# Mutating an antibody against a MarR family regulator

The starting design is an antibody Fv, shaped to sit against a largely helical surface of a MarR family transcriptional regulator from Atopobiaceae.

Target: MDVLYRESDKLYYELARNCGLSETAYWILYAIEVSGGSITQRQIASNFSYSKQTVNSALKTLEARGLVELDYVEGSRRSKLVSLTPGGRAFSDERIRPAIAAEDRAFTSLAPEERLELLRLVSAYTEAIDRELAKLREGECDR

Starting design: VH: EVQLVQSGAEVKKPGASVKVSCKASGYDFTEDSIYWVRQAPGQGLEWIGEIIPVDRFTNFNEKFKSRATLTVDTSTSTAYLELSSLRSEDTAVYYCARLGPDYYWGQGTLVTVSS VL: DIQMTQSPSSLSASVGDRVTITCKASQNISYVLAWFQQKPGKAPKGLIRSTSKLESGVPSRFSGSGSGTDFTLTISSLQPEDFATYYCQQFWNIPYTFGQGTKVEIK

Predicted structure:
Amino acid sequence: MDVLYRESDKLYYELARNCGLSETAYWILYAIEVSGGSITQRQIASNFSYSKQTVNSALKTLEARGLVELDYVEGSRRSKLVSLTPGGRAFSDERIRPAIAAEDRAFTSLAPEERLELLRLVSAYTEAIDRELAKLREGECDR
Amino acid sequence: EVQLVQSGAEVKKPGASVKVSCKASGYDFTEDSIYWVRQAPGQGLEWIGEIIPVDRFTNFNEKFKSRATLTVDTSTSTAYLELSSLRSEDTAVYYCARLGPDYYWGQGTLVTVSS
Amino acid sequence: DIQMTQSPSSLSASVGDRVTITCKASQNISYVLAWFQQKPGKAPKGLIRSTSKLESGVPSRFSGSGSGTDFTLTISSLQPEDFATYYCQQFWNIPYTFGQGTKVEIK
């Protein structure tokens, strides 16, 4: 599991670099696409377990580059909505959407039953590892 | 108020290295990318590269990649450009700039390379 | 590398004139272009991002338009403080190249 995880990380790192993007900037554009064209800054930080600082830095870089725009959510001055500009849409169509499509093809190359089993096993393993790691954190915090 | 203050002018011989500093104030240094751009006398602007202080991600113009090093010291809010194996054509004003929704530029650092 | 070619290289104009500067990219960059102003002995100053979006504090006499490969910076009524060199820069692909500049001089 660890070897496959690290190999996957290397592939995505290379994709981001080929786009002239940090990994954070790449995943922000990815998140906007899979969210239907917009997503809040808070959701990006939560979904990818990035620090608020890291997300802010990447967003400002993308905005200055002209790929995204940030707007306040109606009725709230504390939340920002992130969406693609027309240039960002074109950039994503060339660089991000093909990667999403490749992932979809990879997943659908499995039989339907295999897809369901994969999702079940990954979820089960994720929950098990979370419980085991929580035991270590509780042990450290006992005193 | 955002400010980027660069180190003073330098005179170097061919083959030497130079390290230009860029001290930031008036904002959270870790939030914005730092661009490096140069301008040879009487010439246009040339992008060298960028660094993101929060994770030290760097990106370079391939022309400079083998000779340029970008670093940051977050404790002093200072970015650095080091350029090695200097040539006379590296004579230029070197600028740092904060990349964000509004661009803020340092005052420039003249580096002169002559024998 | 994406080459950015500005036209004209220089121009002479009077206060109150309408000034138009063009920038042509060697390949499609969509809207991913910015404009900068530089006065002699000074650092550049950002004017416009994403082809047409004015930076904070930039007077409304500045405007930008275009897409794809052809872009225009317009100054609707030239003021004394606008005599400077203007650069476009693309942010589509690294290296983020600049045009060679357009010098706007007093007539």

Binder residues carry H: (heavy chain) or L: (light chain) and are numbered sequentially along each chain; unprefixed residues are the target's. All structures and binding effects here are computed, not measured.

The heavy chain lies along the helix bearing Q53, S57, K60 and A64, and reaches the loop from G20 to S22. CDR-L1 rests on L67, P86 and G87, while CDR-L3 gathers around R65. Each round mutates the incumbent, the best design so far.

## Round 1: L:W92K

In CDR-L3, L:W92 packs against A90 and F91 and makes a backbone hydrogen bond with R65. After L:W92K, how well does the antibody bind?

Prediction: Probably far less well. No reliable placement emerges, and the starting design stays. Lysine likely suits this nonpolar patch poorly, especially with arginines nearby.

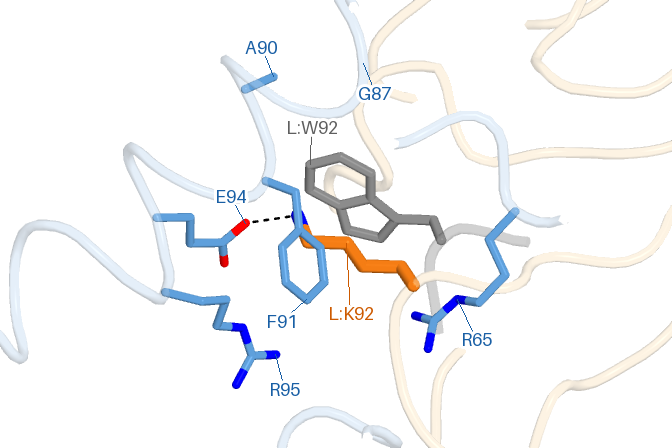
L:W92K near R65, A90 and F91, with the old side chain gray, the new one orange and target residues blue. Each close-up shows one of several predicted models, with close polar atoms joined by dashes; the text follows the consensus of the predictions, so the two can differ.

## Round 2: H:D32Y

H:D32, in CDR-H1, only grazes S57 and K60. Does tyrosine here hurt binding?

Prediction: No, it helps, and H:D32Y joins the incumbent. The ring packs against K60, plausibly using the lysine's hydrocarbon stem. H:T30 gains packing on Q53 and H:P101 on E63, though H:E31 loses its backbone bond with S57.

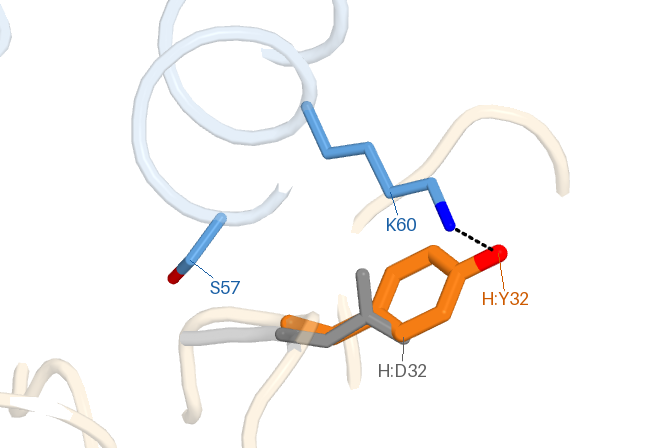
H:D32Y beside S57 and K60.

## Round 3: H:V54G/L:W92N/L:N93R

H:V54, in CDR-H2, rests on Q53, T54 and S57. L:W92 covers A90 and F91, and L:N93 hydrogen-bonds to R95. Up, down or flat: binding after these three mutations?

Prediction: Sharply down, with no trustworthy bound arrangement. Shrinking two packing side chains and facing R95 with another arginine could each contribute.

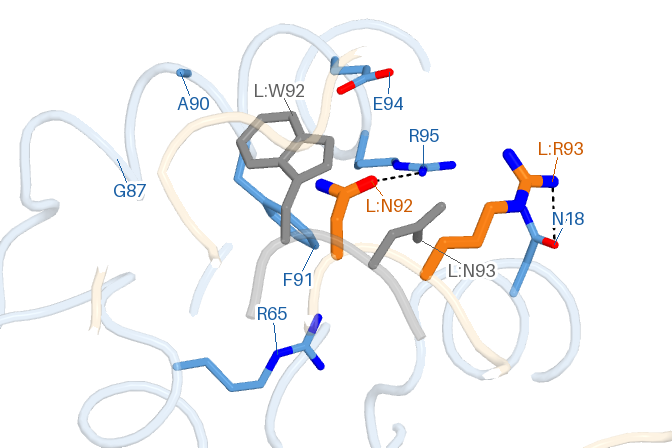
L:W92N/L:N93R near R65, A90, F91 and R95.

## Round 4: L:F91Y

L:F91, in CDR-L3, holds R65 through packing and a backbone hydrogen bond. How would you describe the impact of tyrosine here?

Prediction: Strongly negative, most likely. The complex cannot be modelled with confidence. Perhaps the added hydroxyl finds neither room nor a partner.

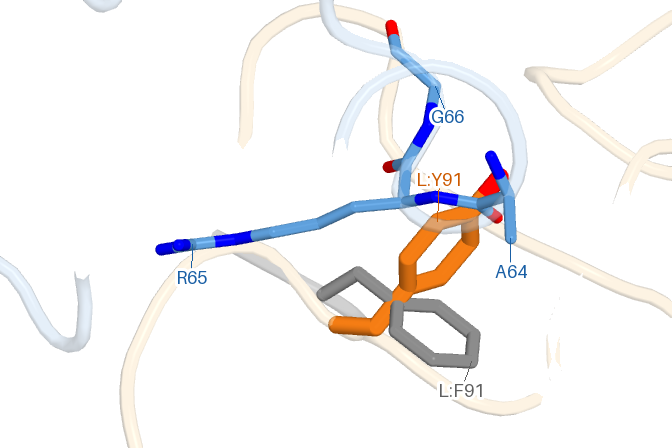
L:F91Y laid onto the earlier design's pose, beside A64, R65 and G66.

## Round 5: H:E50L

H:E50, in CDR-H2, merely brushes G20 and T61. Would leucine be a step backward?

Prediction: Yes, binding worsens greatly, and no dependable pose remains. Such faint contacts do not explain this; the glutamate may support neighbouring loops or complement the target's positive charge.

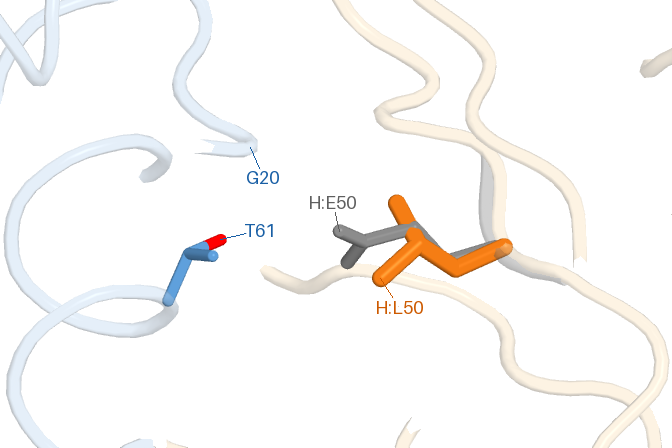
H:E50L laid onto the earlier design's pose, near G20 and T61.

## Round 6: H:P101H

H:P101, in CDR-H3, lies against E63. True or false: histidine here would favor binding.

Prediction: False; binding is about the same, so proline stays. Histidine keeps the packing and adds a hydrogen bond to E63, which may only repay the cost of displacing water.

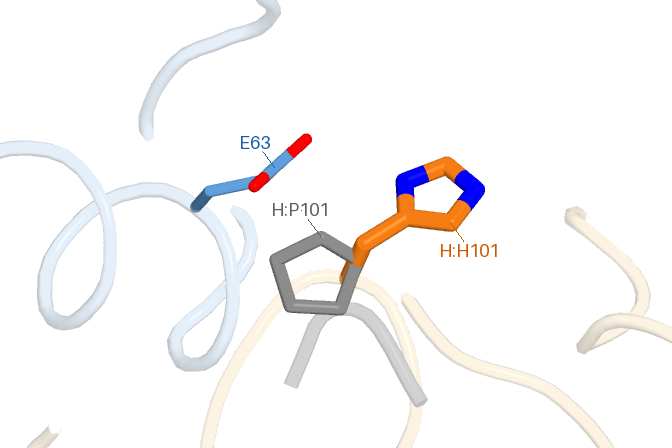
H:P101H beside E63.

## Round 7: H:T30D/H:P101F/L:Y96D

H:T30, in CDR-H1, packs and hydrogen-bonds with Q53 and has a backbone bond with S57. H:P101 meets E63, while L:Y96, in CDR-L3, packs and hydrogen-bonds with R65. After these mutations, how well does the antibody bind?

Prediction: Probably less well. H:D30 preserves threonine's contacts, but H:F101 only skims A64, L:D96 has no lasting partner, and L:W92 loses its R65 bond. Despite new contacts with R17 and E63 elsewhere, a looser hold on R65 is a plausible cause, though no mutation is isolated.

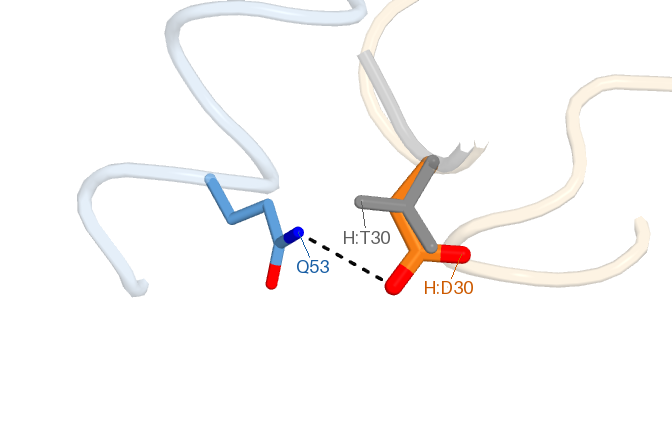
H:T30D beside Q53.

## Round 8: L:W92Y

L:W92 spans A90 and F91, its backbone bonded to R65. Does exchanging its ring system for tyrosine's hurt binding?

Prediction: Yes, badly. Yet tyrosine retains those contacts and adds hydrogen bonds to E94 and the A90 backbone. Elsewhere, packing is gained on G20 but lost from H:T30 on Q53 and L:Y31 on G87. The contacts hardly explain so large a drop; tryptophan's broader surface may matter.

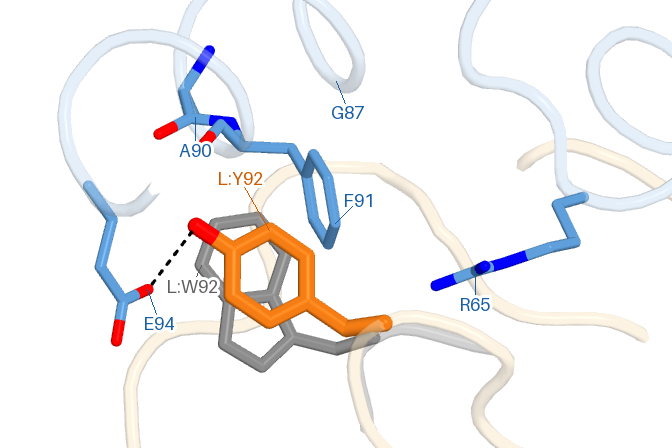
L:W92Y near R65, A90, F91 and E94.

## Round 9: H:D28N

H:D28, in CDR-H1, has just a glancing contact with Q53. Up, down or flat: binding with neutral asparagine?

Prediction: Flat, leaving the incumbent in place. Asparagine finds no stable contact, and H:T30 loses its Q53 packing. The charge here seems dispensable.

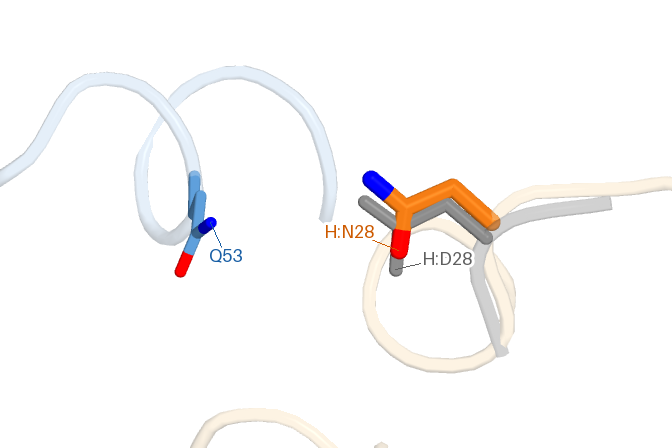
H:D28N near Q53.

## Round 10: H:E31N/H:Y32E/L:S50Y

In CDR-H1, H:E31 hydrogen-bonds to N56 and forms a salt bridge with K60, where H:Y32 packs. L:S50, in CDR-L2, scarcely reaches G66. How would you describe these mutations' impact?

Prediction: Very negative, most likely. H:N31 bonds with N56 and S57, H:E32 packs on K60 and takes over the salt bridge, and L:Y50 meets G66, T85 and the G87 backbone. However, packing on Q53, T54 and E63 is lost elsewhere. Removing the H:Y32 ring may contribute, consistent with round 2, but the effects cannot be separated.

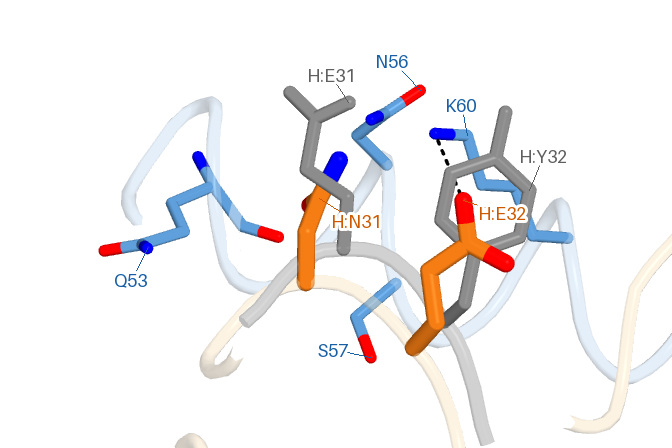
H:E31N/H:Y32E near N56, S57 and K60.

## Round 11: L:W92V

L:W92 supplies packing on A90 and F91 and a backbone bond with R65. Would valine be a step backward?

Prediction: Yes, a large one, with no credible docked structure. Since lysine and tyrosine also fare badly, this site appears to need tryptophan's size and shape beyond simple hydrophobicity.

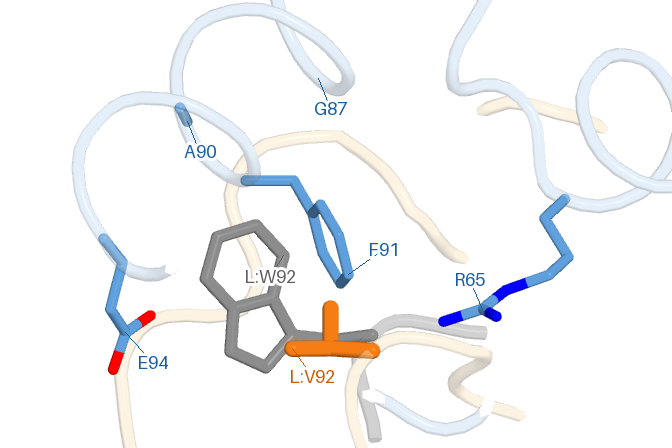
L:W92V near R65, A90 and F91.

## Round 12: H:D28Q

H:D28 sits at the fringe of Q53. True or false: the longer, neutral glutamine would favor binding.

Prediction: False; binding is essentially unaffected, and aspartate stays. Like asparagine, glutamine makes no persistent contact, suggesting a peripheral position.

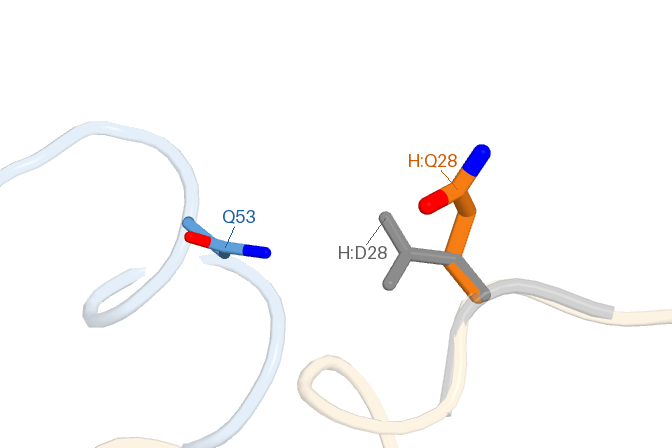
H:D28Q near Q53.

## Round 13: L:N93E

L:N93, in CDR-L3, hydrogen-bonds to R95. With glutamate there, how well does the antibody bind?

Prediction: Probably about as well as before, so the incumbent holds. A salt bridge replaces the hydrogen bond, while H:T30 loses packing on Q53. Water may compete for this charge pair, limiting its value.

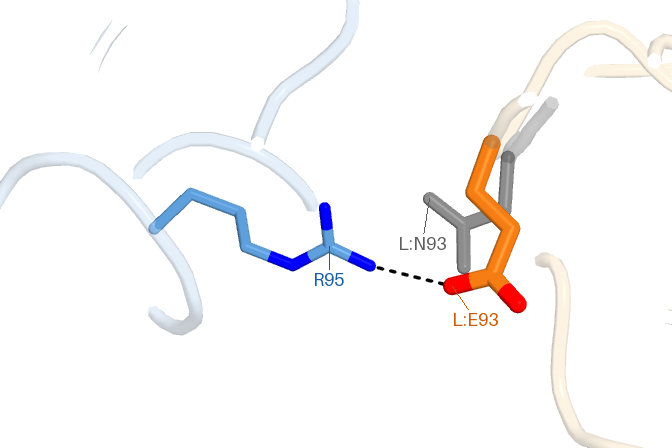
L:N93E beside R95.

## Round 14: H:L99M/H:P101K/L:R49Y

In CDR-H3, H:L99 packs on A64 and H:P101 on E63. The framework residue L:R49 lightly touches E63. Do these mutations hurt binding?

Prediction: No, they help, and all three enter the incumbent. H:M99 covers both T61 and A64, H:K101 adds a salt bridge to its E63 packing, and L:Y49 only grazes E63 and A64. L:K53 also gains a salt bridge with E69. Fuller packing and matched charges could explain the gain, but credit belongs to the set.

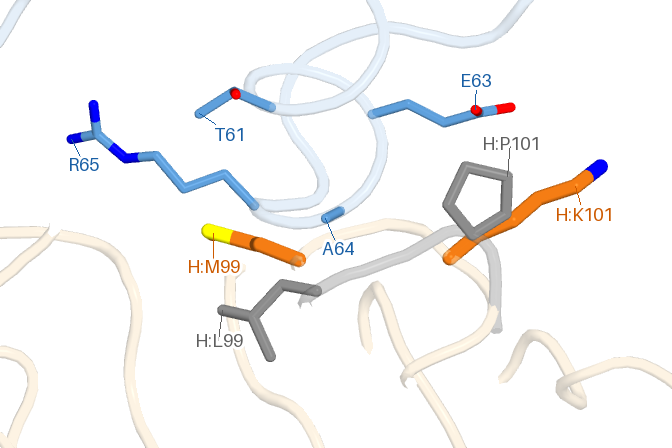
H:L99M/H:P101K near T61, E63 and A64.

## Round 15: H:I52D

H:I52, in CDR-H2, makes minimal contact with S22 and S57. Up, down or flat: binding with aspartate?

Prediction: Up, making this the incumbent. H:D52 hydrogen-bonds to S57, H:S33 gains a hydrogen bond to T61, and L:I94 packs on G20. The bonds from H:E31 to N56 and L:N93 to R95 disappear. A short polar side chain probably suits these serines better than isoleucine.

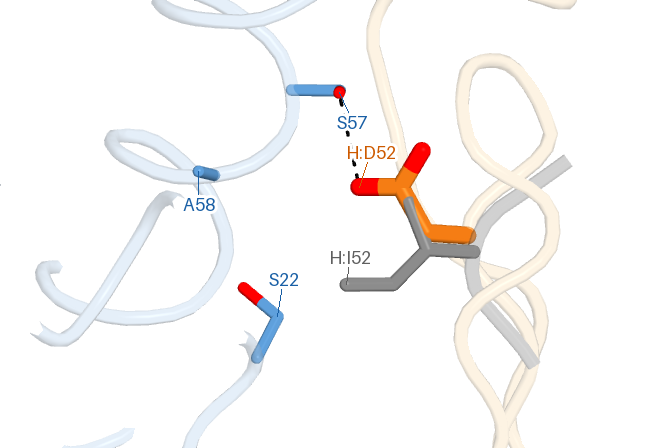
H:I52D near S22, S57 and A58.

## What this target wants

The best design carries H:D32Y/H:I52D/H:L99M/H:P101K/L:R49Y. Its interface is confidently modelled, and it is predicted to bind far better than the start.

Final design: VH: EVQLVQSGAEVKKPGASVKVSCKASGYDFTEYSIYWVRQAPGQGLEWIGEIDPVDRFTNFNEKFKSRATLTVDTSTSTAYLELSSLRSEDTAVYYCARMGKDYYWGQGTLVTVSS VL: DIQMTQSPSSLSASVGDRVTITCKASQNISYVLAWFQQKPGKAPKGLIYSTSKLESGVPSRFSGSGSGTDFTLTISSLQPEDFATYYCQQFWNIPYTFGQGTKVEIK

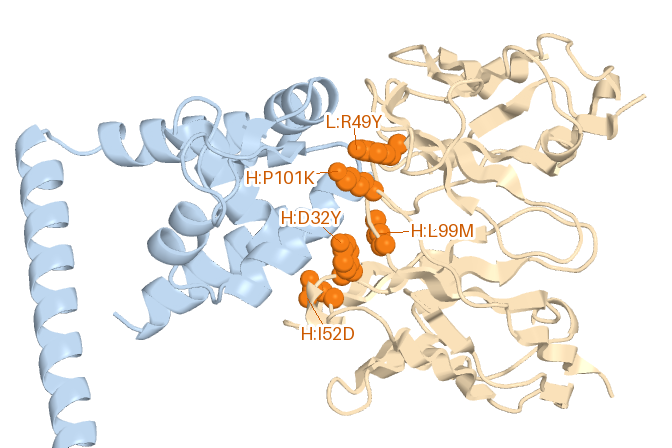
The final complex, with the target pale blue, the binder pale orange and side chains that differ from the start as orange spheres.

The predictions favor keeping the aromatic cluster of L:F91, L:W92 and L:Y96 around R65, with tryptophan covering A90 and F91. Along the heavy chain's helix contact, they favor tyrosine at H:32 against K60 and aspartate at H:52 facing S57. They also favor H:M99 over T61 and A64 and H:K101 beside E63, tested together with L:Y49.

H:28 appears tolerant of amides, and L:93 of glutamate. The predictions argue against replacing L:W92, adding a hydroxyl to L:F91, or putting leucine at H:E50. Extra hydrogen bonds alone do not assure better predicted binding, particularly when existing packing is lost.